Designing a minibinder against a DUF5615 domain-containing protein

The binder covers a surface near the C-terminal end of its target, a DUF5615 domain-containing protein from Halobacteriales. Helices, a short strand and loops there present hydrophobic and aromatic side chains alongside polar groups and exposed backbone.

Target: MGPPILLDENLEHEVLHRLRNYGYEAEHIDLHENLQKGDEDETLAQYSLENDVLMVTYDDDFEAHYDESDYWGVLLLMDNDWSATDVADTVHQILNLYPPQALQQMNVVGREWL

Starting binder, 81 residues: MRKKLRLGKKEVSIEDNAEEAAEELDKLLKKIPPGSLTVINLEVFEEYRDEILEVLEKYEFEVVLENEEKGLVLLRKKRRR

Modelled complex:
């Protein structure tokens, strides 16, 4: 199976439910006991690195402001108009195709996946 | 007569020749930003390998893995840093 997944605050909670239905260990920042909305990107990057968590986000600040050594891995979705189904299915496909070690970096995910 | 070129979930019908395969792939890859993950179908990659590799190099894609079981070639576009 893939790494644990953390969805940032801009992803719908339906994405979380769909990923869990696929069998992934997934959390959403809104529902996470130790993380909160508005936590800075630095806190999220450190959480990712310390817990080997793949982050899924629409926010390109990680690409712009952090080195890949600052986190475990990120899937950066290029547009914020993806349906919850499209996001969950795309994450599922990527995790079925790419070995986890190939995802331990910034990974840009574009509309060719839709 | 015709083959399908796959990029991610997108499929484009092409004539079964290297020139059209390379031209259609060029159009599709031109739009993909640095750092992107994508896949192409293995059948087309193997049949037109030299022509496809030339297009991948033009747009700075790396081949991550050729997956025979899934019939796909996994690609990543290099990040510019």
């Amino acid at each position: 199976m893939g790494p644990p997944i953390l969805l940032d605050e801009n992803l719908e909670h339906e994405v979380l439910h769909r990923l869990r239905n696929y069998g992934y260990e997934a959390e959403h920042i809104d529902l996470h006991e130790n993380l909160q909305k508005g936590d800075e990107d630095e806190t999220l990057a450190q959480y990712s690195l310390e817990n080997d968590v793949l982050m899924v986000t629409y926010d390109d600040d990680f690409e712009a402001h952090y080195d890949e050594s600052d986190y475990w891995g990120v899937l950066l979705l290029m547009d914020n108009d993806w349906s919850a189904t499209d996001v969950a299915d795309t994450v599922h496909q990527i995790l079925n195709l790419y070995p986890p070690q190939a995802l331990q970096q910034m990974n840009v995910v574009g509309r060719e996946w839709l | 007569m015709r083959k399908k070129l796959r990029l991610g979930k997108k499929e484009v019908s092409i004539e079964d020749n290297a020139e059209e395969a390379a031209e259609e792939l060029d159009k599709l890859l031109k739009k993909i930003p640095p750092g992107s993950l994508t896949v192409i179908n293995l059948e087309v990659f193997e049949e037109y390998r030299d022509e496809i590799l030339e297009v991948l190099e033009k747009y700075e894609f790396e081949v991550v893995l050729e997956n025979e079981e899934k019939g796909l070639v996994l690609l990543r576009k290099k990040r510019r840093r």

All structures and binding effects described here are predicted by computation, and none is measured.

At the start, the binder's third strand hydrogen-bonds to target V108, Y98 and W113, while its fifth strand lies against target L97 and Y98. A binder loop meets target E112 through L114, and binder R79 forms a salt bridge with target E68. Each variant is made from, and compared with, the best design so far.

1. What happens with K to S at position 10? Result: The variant ranks about the same and is not kept. On the binder's second strand, lysine and serine alike only graze target E112, so the positive charge seems to contribute little. Elsewhere, binder R76 loses its hydrogen bond to target Q105.

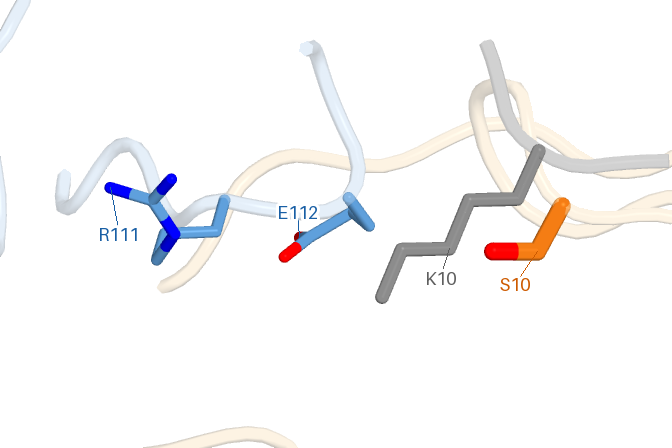
K to S at position 10 near target R111 and E112, with the old side chain gray, the new one orange and target residues blue. The close-ups each come from a single predicted structure, whose polar contacts are dashed; the description keeps to bonds found in a majority of the models.

2. How does L to Y at position 37 fare together with R to I at position 76? Result: Computed binding falls sharply, and the variant cannot be placed reliably on the target. Binder L37, on the third strand, had nestled against target I94, Y98 and N107. Binder R76, on the fifth, had hydrogen-bonded to target N107 and the A102 backbone. Tyrosine may crowd the first site, and isoleucine has no polar side chain for the second, but their effects cannot be separated.

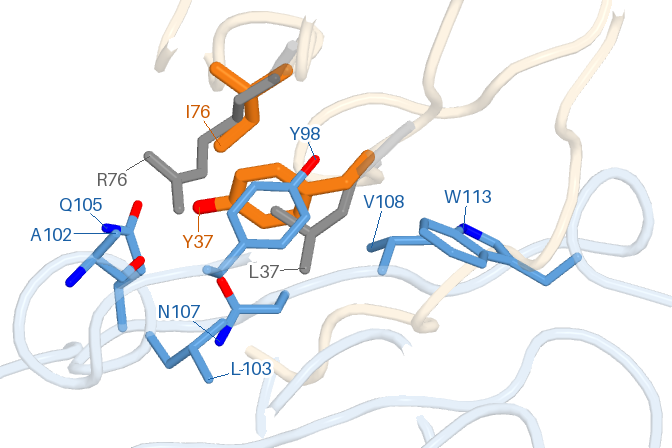
L to Y at position 37 and R to I at position 76, overlaid on the earlier design's pose, with target Y98, Q105, N107 and W113.

3. What does R to M at position 81 do? Result: The ranking is essentially unchanged, and the edit is dropped. The binder's terminal arginine only brushes target A64, and methionine finds no lasting contact, suggesting that this position lies outside the working interface.

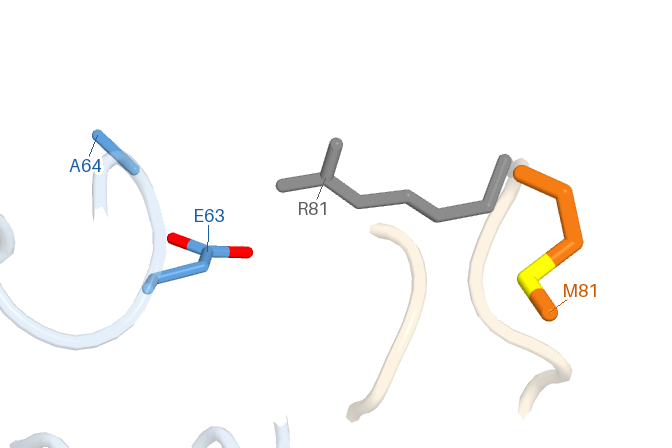
R to M at position 81, with target E63 and A64.

4. What follows from L to E at position 65? Result: The modelled interaction gets stronger, and this becomes the best design so far. Leucine on the binder's fourth strand has no persistent target contact, while glutamate just reaches target P99. Binder S36 also loses contact with target V108. These small shifts do not explain the gain.

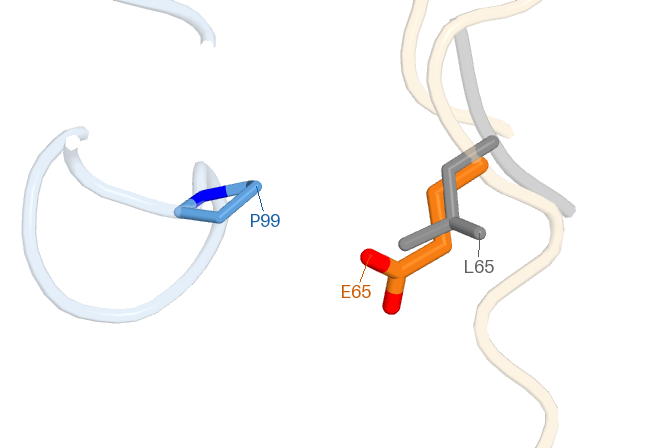
L to E at position 65, with target P99.

5. What about V to P at position 39 with K to R at position 77? Result: This variant ranks higher, and both edits carry forward. On the binder's third strand, valine only skims target L97, Y98 and W113, whereas proline rests against W113. Binder I32 also gains contact with target E112. Neither residue at binder position 77, on the fifth strand, holds a target contact. Proline rings often sit well against aromatic rings, a plausible explanation, although neither edit is tested alone.

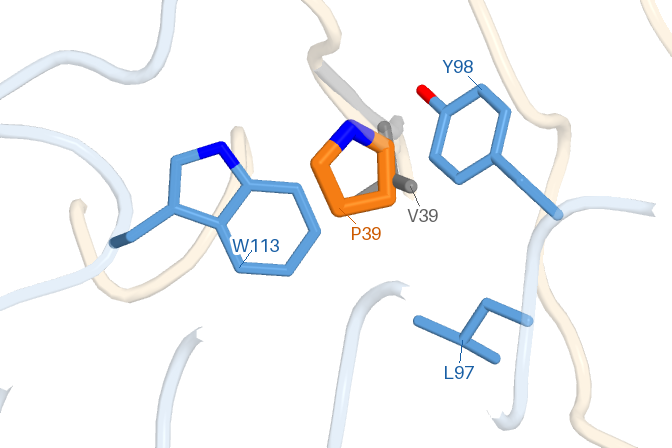
V to P at position 39, with target L97, Y98 and W113.

6. How does L to I at position 74 compare? Result: Computed binding holds about level, so leucine stays. Both side chains lie against target L97 and Y98 from the binder's fifth strand. They share size and hydrophobicity, and the different branching appears to matter little here.

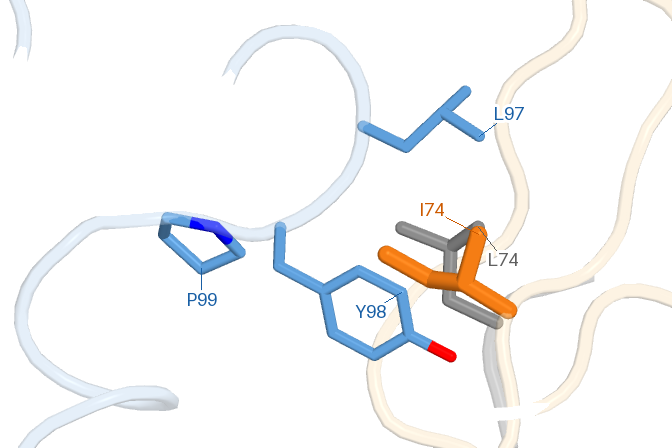
L to I at position 74, with target L97, Y98 and P99.

7. What comes of L to F at position 7 plus L to I at position 75? Result: The variant ranks far lower and is set aside. On the binder's first strand, phenylalanine presses against target E112, which leucine only grazed, while binder K10 and I32 lose their contacts with it. On the fifth strand, isoleucine keeps leucine's backbone hydrogen bond to target Y98. This pair alone does not show how the cost is shared.

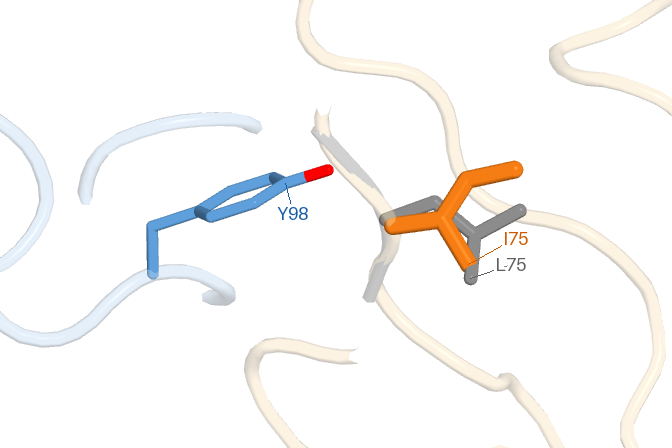
L to I at position 75, with target Y98.

8. What is the effect of K to H at position 9 with L to E at position 75? Result: The modelled interaction gets much weaker, with no dependable placement on the target. Binder K9, in a loop, had paired its backbone with target E112 and leaned on W113 and L114. Binder L75 had made the backbone hydrogen bond to target Y98. Histidine lacks lysine's reach, and glutamate puts a charge in a hydrophobic residue's place, so either could be responsible.

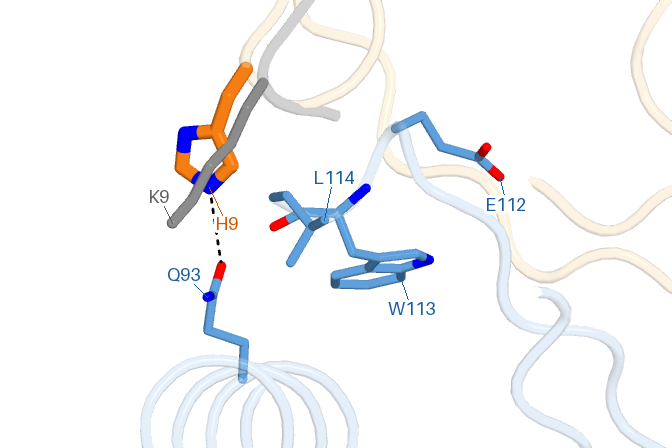
K to H at position 9, with target Q93, E112, W113 and L114.

9. And K to N at position 9? Result: Computed binding goes down, so lysine remains. Asparagine preserves the backbone pairing with target E112 and the contacts with W113 and L114, and even adds a hydrogen bond to the W113 backbone. The contacts do not account for the decline. Lysine's length or positive charge may suit this acidic end of the target better.

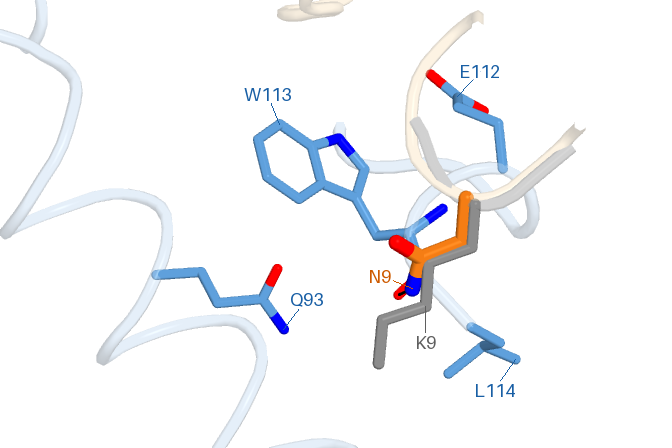
K to N at position 9, with target Q93, E112, W113 and L114.

10. Where does L to I at position 72 leave the design? Result: It ranks lower, and the edit is discarded. Both residues touch target L97 from the binder's fifth strand, so no lost contact explains this. Isoleucine branches closer to the backbone and may fit less comfortably.

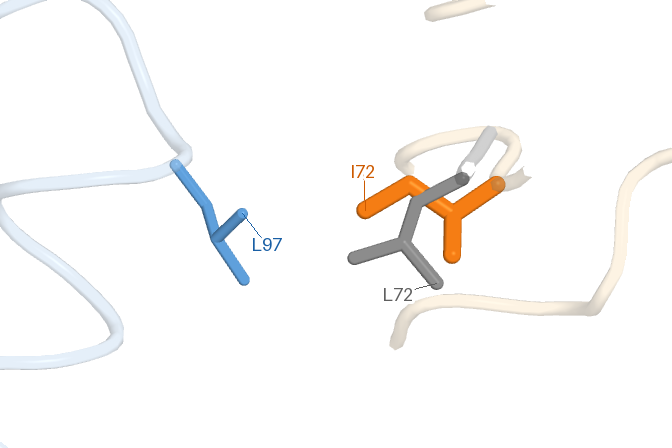
L to I at position 72, with target L97.

11. What happens with L to F at position 37 and L to A at position 74? Result: Computed binding drops steeply, and the pair is rejected. Phenylalanine keeps leucine's neighbors and also lies against target V108, V109 and W113, but the backbone pairing between position 37 and V108 disappears. Alanine touches target Y98 and no longer L97. Despite some new contacts elsewhere, binder K9 and T38 lose their hydrogen bonds to target E112. The bulky ring may push the partners out of alignment, though this variant cannot isolate it.

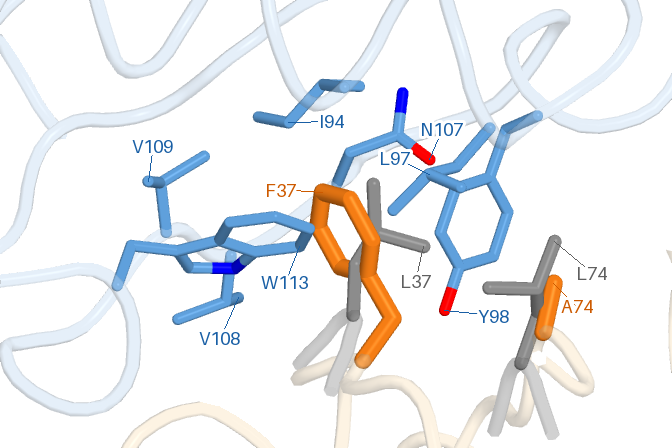
L to F at position 37 and L to A at position 74, with target I94, L97, Y98, N107, V108, V109 and W113.

12. How does L to S at position 75 fare? Result: The modelled interaction becomes far weaker, so leucine is retained. The backbone hydrogen bond to target Y98 is lost, and serine merely brushes target Q105. Binder K10 and T38 let go of target E112, although binder L37 and V73 gain contacts. Since the variants carrying isoleucine or glutamate here also rank far lower, leucine's particular shape may help hold the fifth strand in place.

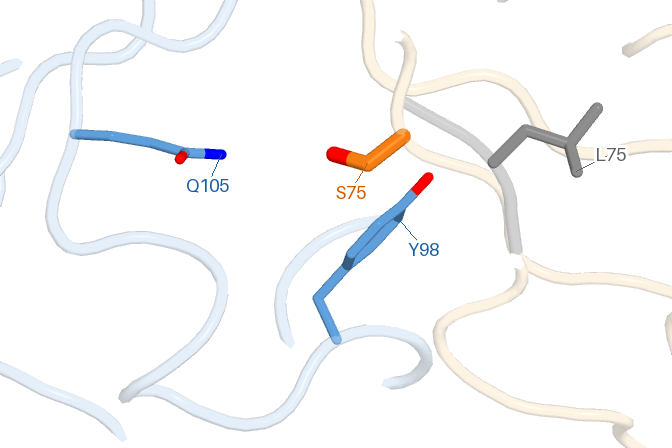
L to S at position 75, with target Y98 and Q105.

13. What does G to P at position 8 do alongside L to H at position 37? Result: The ranking falls a long way, and the variant's position on the target is uncertain. Binder G8, which lightly touched target E112, sits in the loop beside K9, where proline could restrict the backbone. Histidine brings a polar ring to where leucine met target I94 and Y98. Either edit, or both, could be the cause.

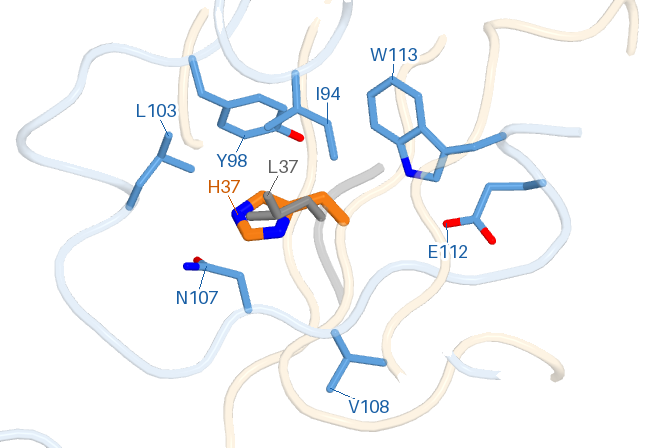
L to H at position 37, overlaid on the earlier design's pose, with target I94, Y98, L103, N107, V108, E112 and W113.

14. What about L to F at position 7 by itself? Result: Computed binding goes down, and the edit is not adopted. Phenylalanine again makes fuller contact with target E112, while binder K10, I32 and T38 stop lying against it, as though the ring displaces them. The decline is smaller than in variant 7, suggesting that isoleucine at position 75 adds a cost there.

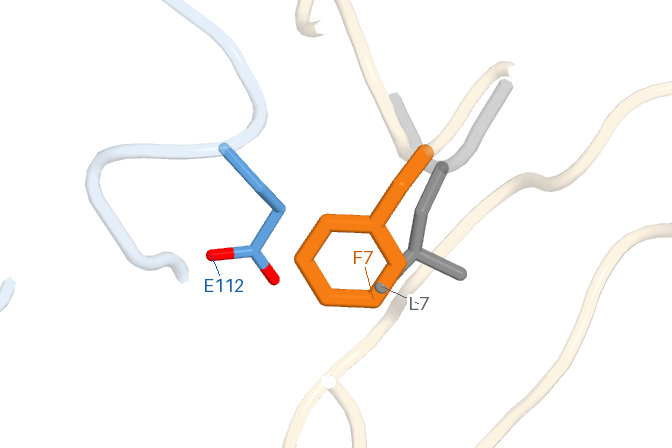
L to F at position 7, with target E112.

15. What follows from L to P at position 37? Result: The variant ranks about level, so the best design so far stands. Proline keeps contact with target Y98 and N107 and the backbone hydrogen bond to W113. It loses target I94 and, having no amide hydrogen, the backbone pairing with V108. Binder S36 gains hydrogen bonds to target V108 and E112, perhaps compensating, while binder T38 releases E112. A compact nonpolar residue seems tolerable here.

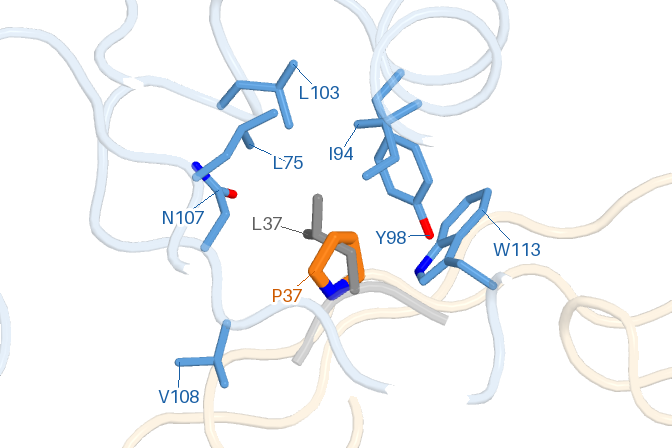
L to P at position 37, with target L75, I94, Y98, L103, N107, V108 and W113.

16. How does L to A at position 74 do by itself? Result: The modelled interaction gets stronger, and the edit is kept. Alanine still touches target L97 and Y98. Binder N67 now reaches target L97, and binder K70 shifts from L97 to N96. With leucine and isoleucine ranking alike, reduced bulk may be what lets the sheet settle against the target helix. This also points to phenylalanine at position 37 as the likely problem in variant 11.

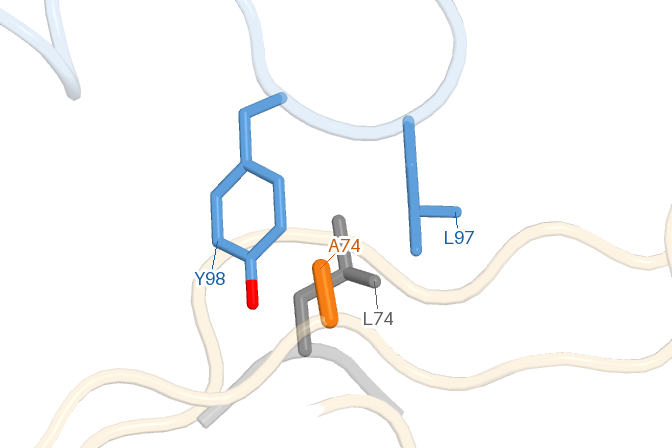
L to A at position 74, with target L97 and Y98.

Variant 16 is the best design overall, ranking far above the start with a confidently predicted interface. It carries V to P at position 39, L to E at position 65, L to A at position 74 and K to R at position 77.

Final binder: MRKKLRLGKKEVSIEDNAEEAAEELDKLLKKIPPGSLTPINLEVFEEYRDEILEVLEKYEFEVVEENEEKGLVALRRKRRR

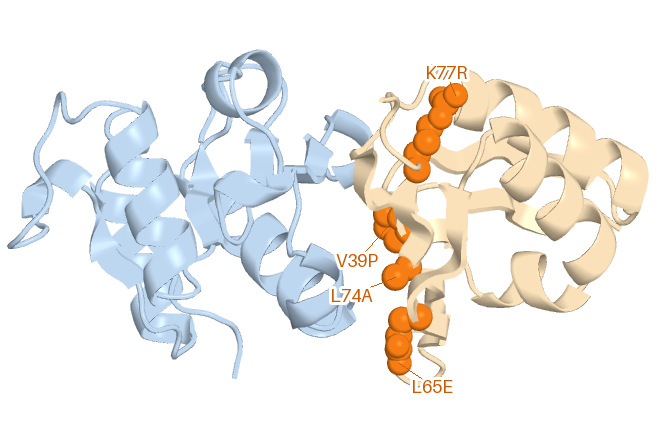
The final complex, with the target pale blue, the binder pale orange and the side chains that differ from the start as orange spheres.

For this target, the predictions favor a binder sheet that fits closely around target L97 and Y98 while its backbone hydrogen-bonds to target Y98, V108, E112 and W113. Binder position 37 suits a nonpolar, nonaromatic residue, either leucine or proline. Position 74 does best with small alanine, while positions 72 and 75 prefer leucine to the alternatives tried. Lysine is favored at position 9, against the target's C-terminus, and glutamate over leucine at position 65, near the edge of the interface. Proline at position 39 fits against target W113, though its benefit is seen only together with arginine at position 77. Binder R79 keeps its salt bridge with target E68 but is never varied, and the edits at positions 10 and 81 make little difference.

The predictions argue against phenylalanine at binder position 7, serine at 75, asparagine at 9 and isoleucine at 72. They also discourage aromatic rings at 37, although these appear only in paired edits. Added contacts do not guarantee better computed binding, especially when a larger side chain gains them while its neighbors lose their hold on the target.